Antibody Fv design against an Mrr restriction endonuclease domain

An aspartate on an acidic stretch of helix lay at the centre of this site, facing the heavy chain's third loop. The target was a type IV Mrr restriction endonuclease domain-containing protein from Alphaproteobacteria. All structures and binding outcomes here came from a prediction model, and none was tested in an assay.

Target sequence: MEDYDGFSERVSRLGLAPLVTEAETALSQFELLLRETKHANGTKDLRIAIDDGFEAAGDWTKLTVGGIDWRKSNRNGGAIGVEVQVSGRSDLLAVDVLHLKTEISSGHIDAGIIIVPDDKTSKFLTDRTPNFRTAKKHVELHASDLPIRIIAFEHDGIGPPLKKMRTNLGKL

Starting Fv: VH: EVQLQQSGAELVKPGASVKLSCKASGYTSPNLFVHWVKQRPGRGLEWIGRIFEPYGTTKYNLKFKSKATLTVDKPSSTAYMQLSSLTSEDSAVYYCARRLFGSPPRGFYWGQGTTLTVSS VL: QAVVTQESALTTSPGETVTLTCRSSTGAVTDGNYANWVQEKPRHLFTGLIGGTSNRMPGVPARFSGSLIGNKAALTITGAQTEDEAIYFCALREGNLIVFGGGTKLTVL

Numbering is sequential along each chain. Binder residues are marked heavy or light, and unmarked residues are the target's. Each trial mutated the parent sequence, meaning the best design up to that point.

Trial 1. Heavy K59H, light D31G and light R93M replaced charged residues. Heavy Lys59 and light Arg93 had formed salt bridges with Glu55, and light Asp31 with Lys44. The variant was far inferior by the score and had no reliable pose. Losing these charge pairs together probably cost too much.

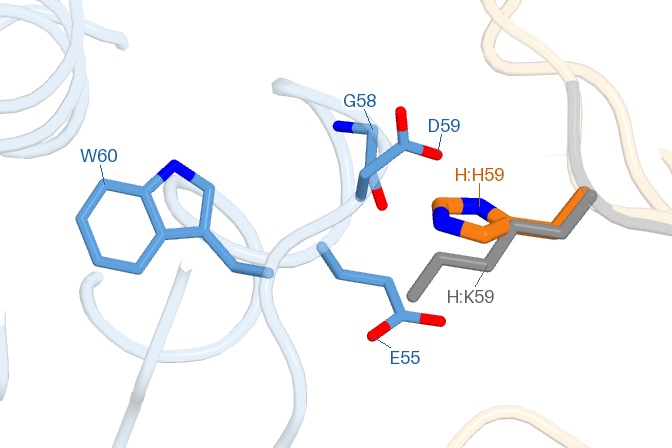
Heavy K59H overlaid on the parent pose near Glu55 and Gly58, with the old side chain gray, the new one orange and target residues blue. The close-ups each come from a single predicted structure, whose polar contacts are dashed; only those that persist from model to model count as bonds in the text.

Trial 2. Heavy T57Y, R99H and F101N came next. Heavy Thr57 had hydrogen-bonded to the Ala56 backbone, heavy Arg99 had paired with Asp52, and heavy Phe101 had rested on Gln29, Asp52, Gly53 and Ala56. This combination underperformed badly in silico, and its placement was uncertain. Histidine is mostly neutral and asparagine small and polar, so charge pairing and packing may both have suffered.

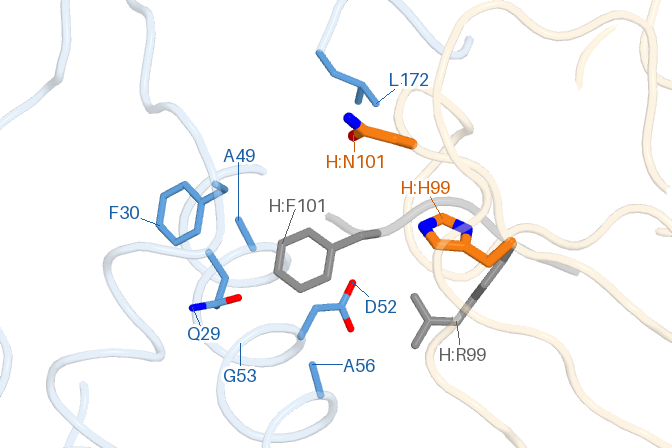
Heavy F101N and R99H overlaid on the parent pose near Gln29, Asp52 and Gly53.

Trial 3. Heavy F52L and F101S replaced the rings lying against Ala56, while heavy S103P changed a residue without steady contact. The result was far inferior by the score. No dependable pose emerged, perhaps because aromatic packing was lost or proline constrained the loop.

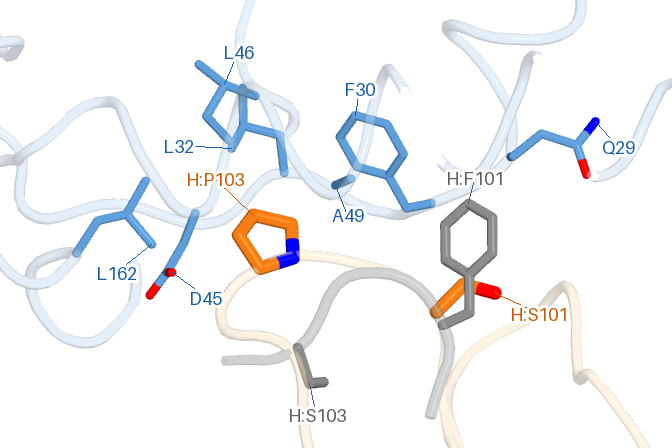
Heavy F101S and S103P, with Gln29, Phe30, Asp45 and Ala49.

Trial 4. Heavy T57W was combined with light D31G and G95E. The old residues had, respectively, bonded to the Ala56 backbone, paired with Lys44 and grazed Lys62. In silico the variant fell far below the parent sequence, with no trustworthy pose. Crowding by tryptophan and the lost salt bridge were both plausible causes.

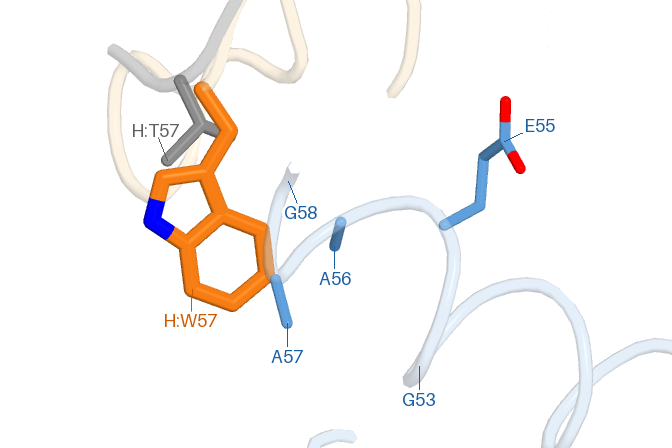
Heavy T57W overlaid on the parent pose near Glu55, Ala56 and Gly58.

Trial 5. Heavy T58I changed a residue with no steady contact, and heavy P104R a proline lying against Asp45. The pair outperformed in silico and became the parent sequence. Heavy Arg104 formed a salt bridge with Asp45, lay along Lys44 and bonded to the Lys163 backbone, despite that lysine's like charge. Heavy Arg99 and Arg106 gained Glu55, while heavy Lys59 switched from Glu55 to Asp59. Since heavy Ile58 made no steady contact, the arginine was the likelier contributor, though it was not tested alone.

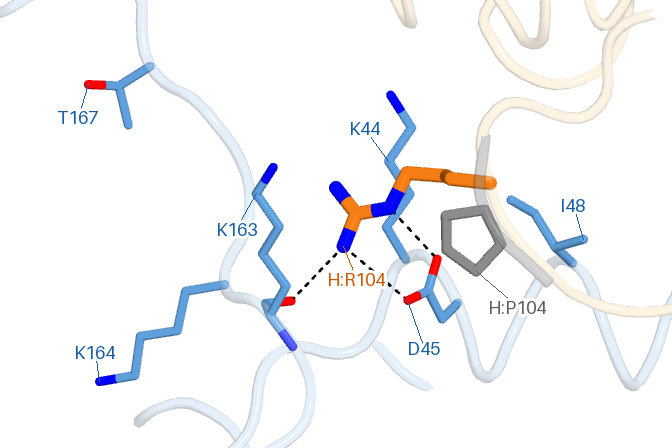
Heavy P104R, with Lys44, Asp45 and Lys163.

Trial 6. Heavy G102R and S103K added positive charge to CDR-H3. Heavy Gly102 had bonded to Asp52 through its backbone, and heavy Ser103 had brushed Ile48. The variant was inferior by the score. Heavy Arg102 kept that bond and reached the backbones of Ala26, Gln29 and Ala49, but heavy Lys103 found no partner. Heavy Phe101 lost Gln29 and heavy Arg104 its bond to Lys163, suggesting that the added bulk disturbed its neighbours.

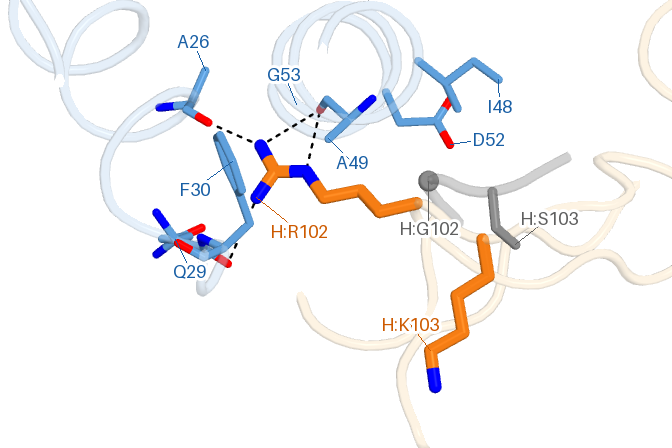
Heavy G102R and S103K, with Ala26, Gln29, Ala49 and Asp52.

Trial 7. Heavy F52Y was joined by light N33H and R93Q. Heavy Phe52 had touched Ala56, light Asn33 had no steady partner, and light Arg93 had paired with Glu55 and lain against Trp70. This set was superior by the score and was carried forward. Heavy Tyr52 stayed on Ala56, light His33 made no steady contact, and light Gln93 hydrogen-bonded to Glu55. Light Asn96 gained a bond to the Lys62 backbone, while heavy Lys59 and Arg99 lost their salt bridges to Asp59 and Glu55. A neutral donor apparently sufficed at light 93, but the contacts did not clearly explain the gain.

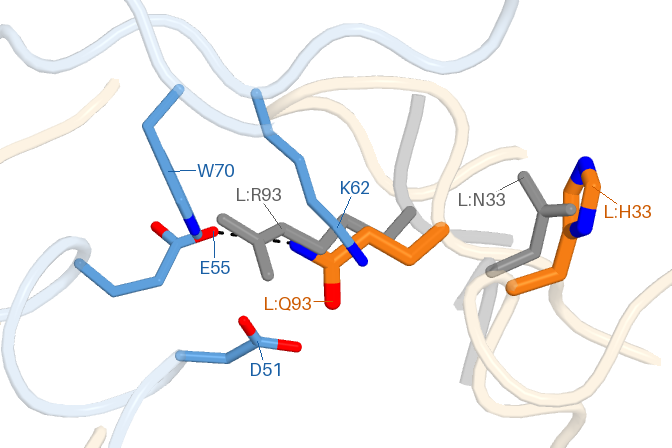
Light R93Q and N33H, with Glu55, Lys62 and Trp70.

Trial 8. The mutations were heavy Y52L, S103T and R104W, at residues that had respectively touched Ala56, grazed Ile48, and held Asp45 and Lys163. Together they underperformed in silico. Heavy Leu52 still reached Ala56, and heavy Thr103 made only glancing contact. Heavy Trp104 lay on Lys163 and bonded to Asp45 through its own backbone, but could not form the salt bridge. Heavy Arg106 also lost its pairing with Asp52, so weaker charge complementarity was a likely cause.

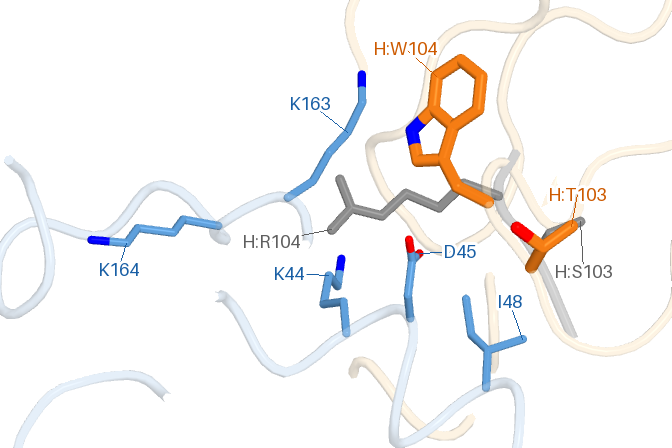
Heavy R104W and S103T, with Asp45, Ile48 and Lys163.

Trial 9. Heavy Y55N replaced a tyrosine that had bonded to Gln29 and touched Ala56. Heavy F108Y and light L97D changed residues without steady contacts. The variant outperformed the parent sequence in silico and replaced it. Heavy Asn55 bonded to the Ala56 backbone, and the other new residues stayed off the target. Heavy Thr57 gained packing against Ala56 and heavy Phe101 against Phe30, so the smaller side chain may have allowed a closer fit.

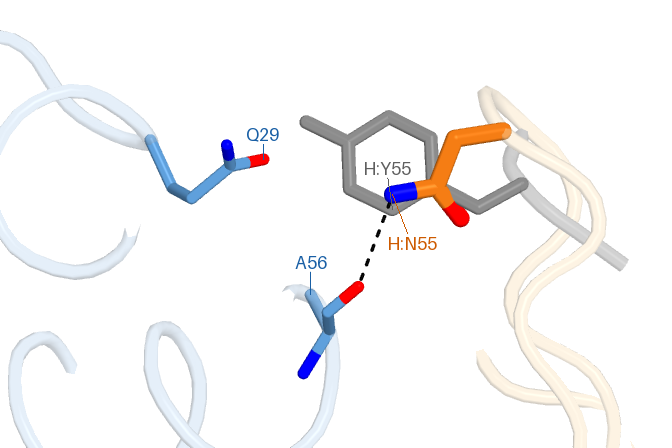
Heavy Y55N, with Gln29 and Ala56.

Trial 10. Heavy K59S, R99Y and S103A altered residues that had respectively touched Asp59, paired with Asp52, and brushed Asp45 and Ile48. By the score, the outcome was far inferior. The Fv moved to a different pose, with heavy Tyr99 at Glu31 and Asp156, heavy Ala103 bonded backbone to backbone with Glu154, and heavy Ser59 grazing Pro160. Removing positive charge probably undermined recognition of the acidic helix.

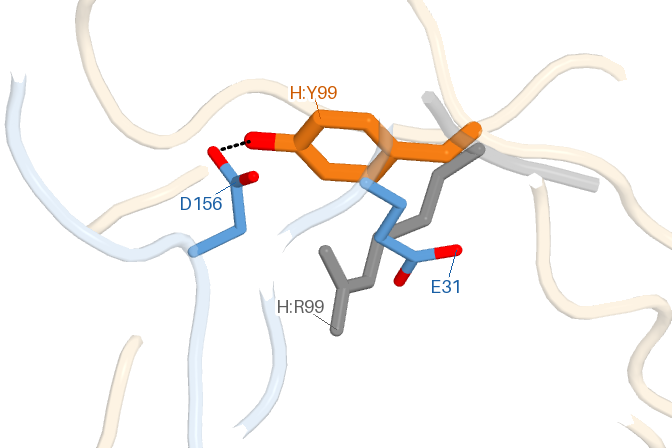
Heavy R99Y near Glu31 and Asp156, with the parent overlaid on the new pose.

Trial 11. Heavy F101P and R104A were made with light Y34F. Heavy Phe101 had covered the patch around Phe30 and Gly53, heavy Arg104 had paired with Asp45, and light Tyr34 had touched Ile48 and bonded to Asp51. The variant underperformed by a wide margin in silico and could not be placed reliably. A ring, a charge and a hydroxyl disappeared together, leaving their individual costs unknown.

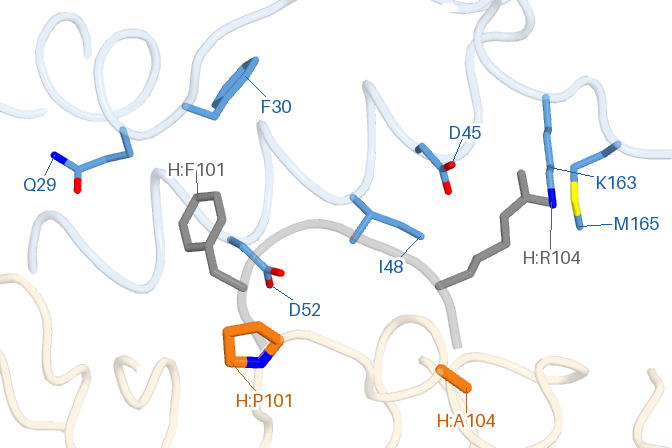
Heavy F101P and R104A overlaid on the parent pose near Phe30, Asp45 and Asp52.

Trial 12. Light Y34D, Q93H and E94S changed the tyrosine on Ile48 and Asp51, the glutamine bonded to Glu55, and a glutamate grazing Thr64. The score was about level, and the parent sequence was kept. Light His93 preserved the Glu55 bond and added packing on Lys62, while light Asp34 and Ser94 only brushed Lys62 and Thr64. The tyrosine's contacts thus seemed dispensable here, or were offset by new ones, including light His33 on Thr64.

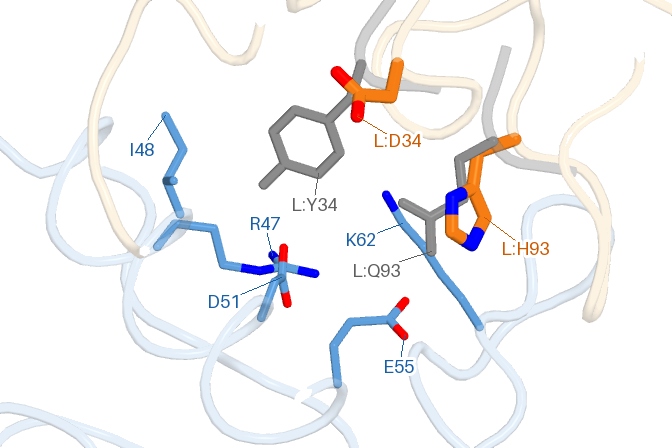
Light Q93H and Y34D, with Ile48, Asp51, Glu55 and Lys62.

Trial 13. Heavy L100W and R104F accompanied light Y34D. Heavy Leu100 had grazed Asp52, heavy Arg104 had paired with Asp45, and light Tyr34 had contacted Ile48 and Asp51. This design was far inferior by the score and lacked a credible pose. Because light Y34D had been tolerated in trial 12, suspicion fell on the lost arginine or on tryptophan crowding the loop.

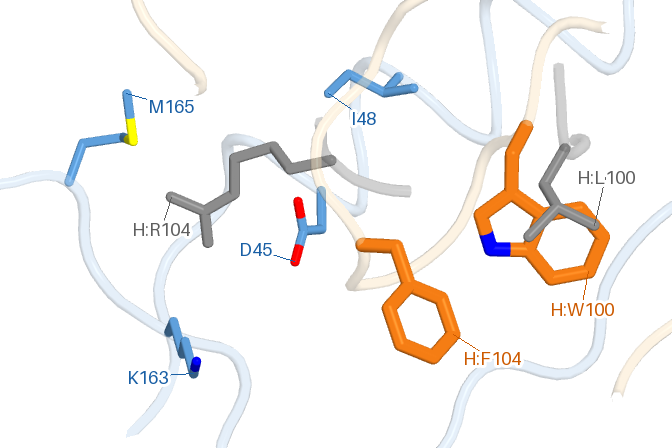
Heavy R104F and L100W overlaid on the parent pose near Asp45, Ile48 and Lys163.

Trial 14. Heavy R50K replaced an arginine that had engaged both the side chain and backbone of Glu55. Heavy L32Y and light I98L changed residues without steady contacts. The variant was superior by the score and was adopted. Heavy Lys50 kept only the salt bridge, and the other new residues stayed clear of the target. Heavy Arg99 and Arg106 gained salt bridges to Glu55, and light His33 reached Thr64. The slimmer lysine may have made room around Glu55, although indirect effects of the other mutations remained possible.

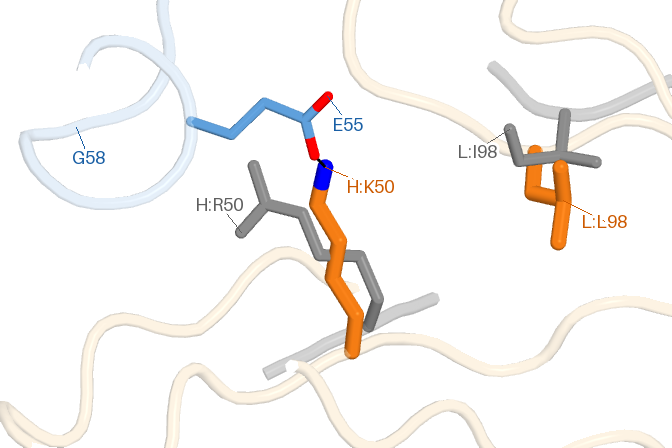
Heavy R50K and light I98L, with Glu55 and Gly58.

The trial 14 design was the best overall, far superior to the start by the score, with a confidently predicted interface. It carried heavy L32Y, R50K, F52Y, Y55N, T58I, P104R and F108Y, and light N33H, R93Q, L97D and I98L.

Final Fv: VH: EVQLQQSGAELVKPGASVKLSCKASGYTSPNYFVHWVKQRPGRGLEWIGKIYEPNGTIKYNLKFKSKATLTVDKPSSTAYMQLSSLTSEDSAVYYCARRLFGSRPRGYYWGQGTTLTVSS VL: QAVVTQESALTTSPGETVTLTCRSSTGAVTDGHYANWVQEKPRHLFTGLIGGTSNRMPGVPARFSGSLIGNKAALTITGAQTEDEAIYFCALQEGNDLVFGGGTKLTVL

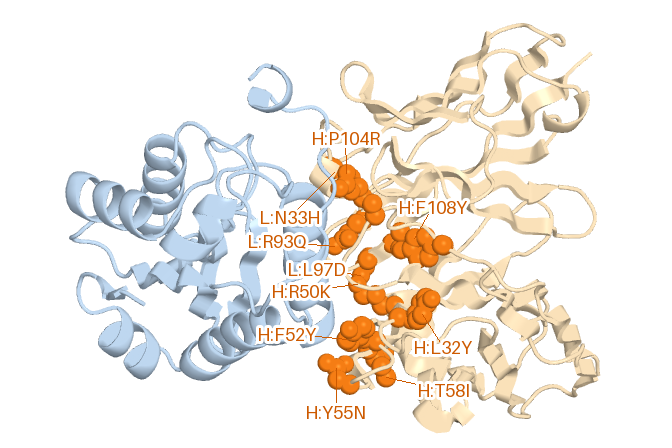
The final complex, with the target pale blue, the binder pale orange and side chains that differ from the start as orange spheres.

The predictions favored positive side chains facing the target's acids: heavy Arg99 and Arg106 at Asp52 and Glu55, heavy Lys50 at Glu55, heavy Arg104 at Asp45 and heavy Lys59 at Asp59. Light Asp31 supplied the opposite pairing with Lys44. They also favored aromatic rings at heavy 101, over Phe30 and Gly53, and heavy 52, against Ala56, with small polar residues at heavy 55 and 57 bonding to the Ala56 backbone. A neutral hydrogen-bond donor served at light 93, and light 34 tolerated change.

Designs fared worse when they removed heavy Phe101, Arg99, Arg104, Lys59 or light Asp31, put a large ring at heavy 57, or enlarged heavy 100, 102 or 103. Every trial combined mutations, so these were patterns in predicted binding, and no single residue's effect was isolated.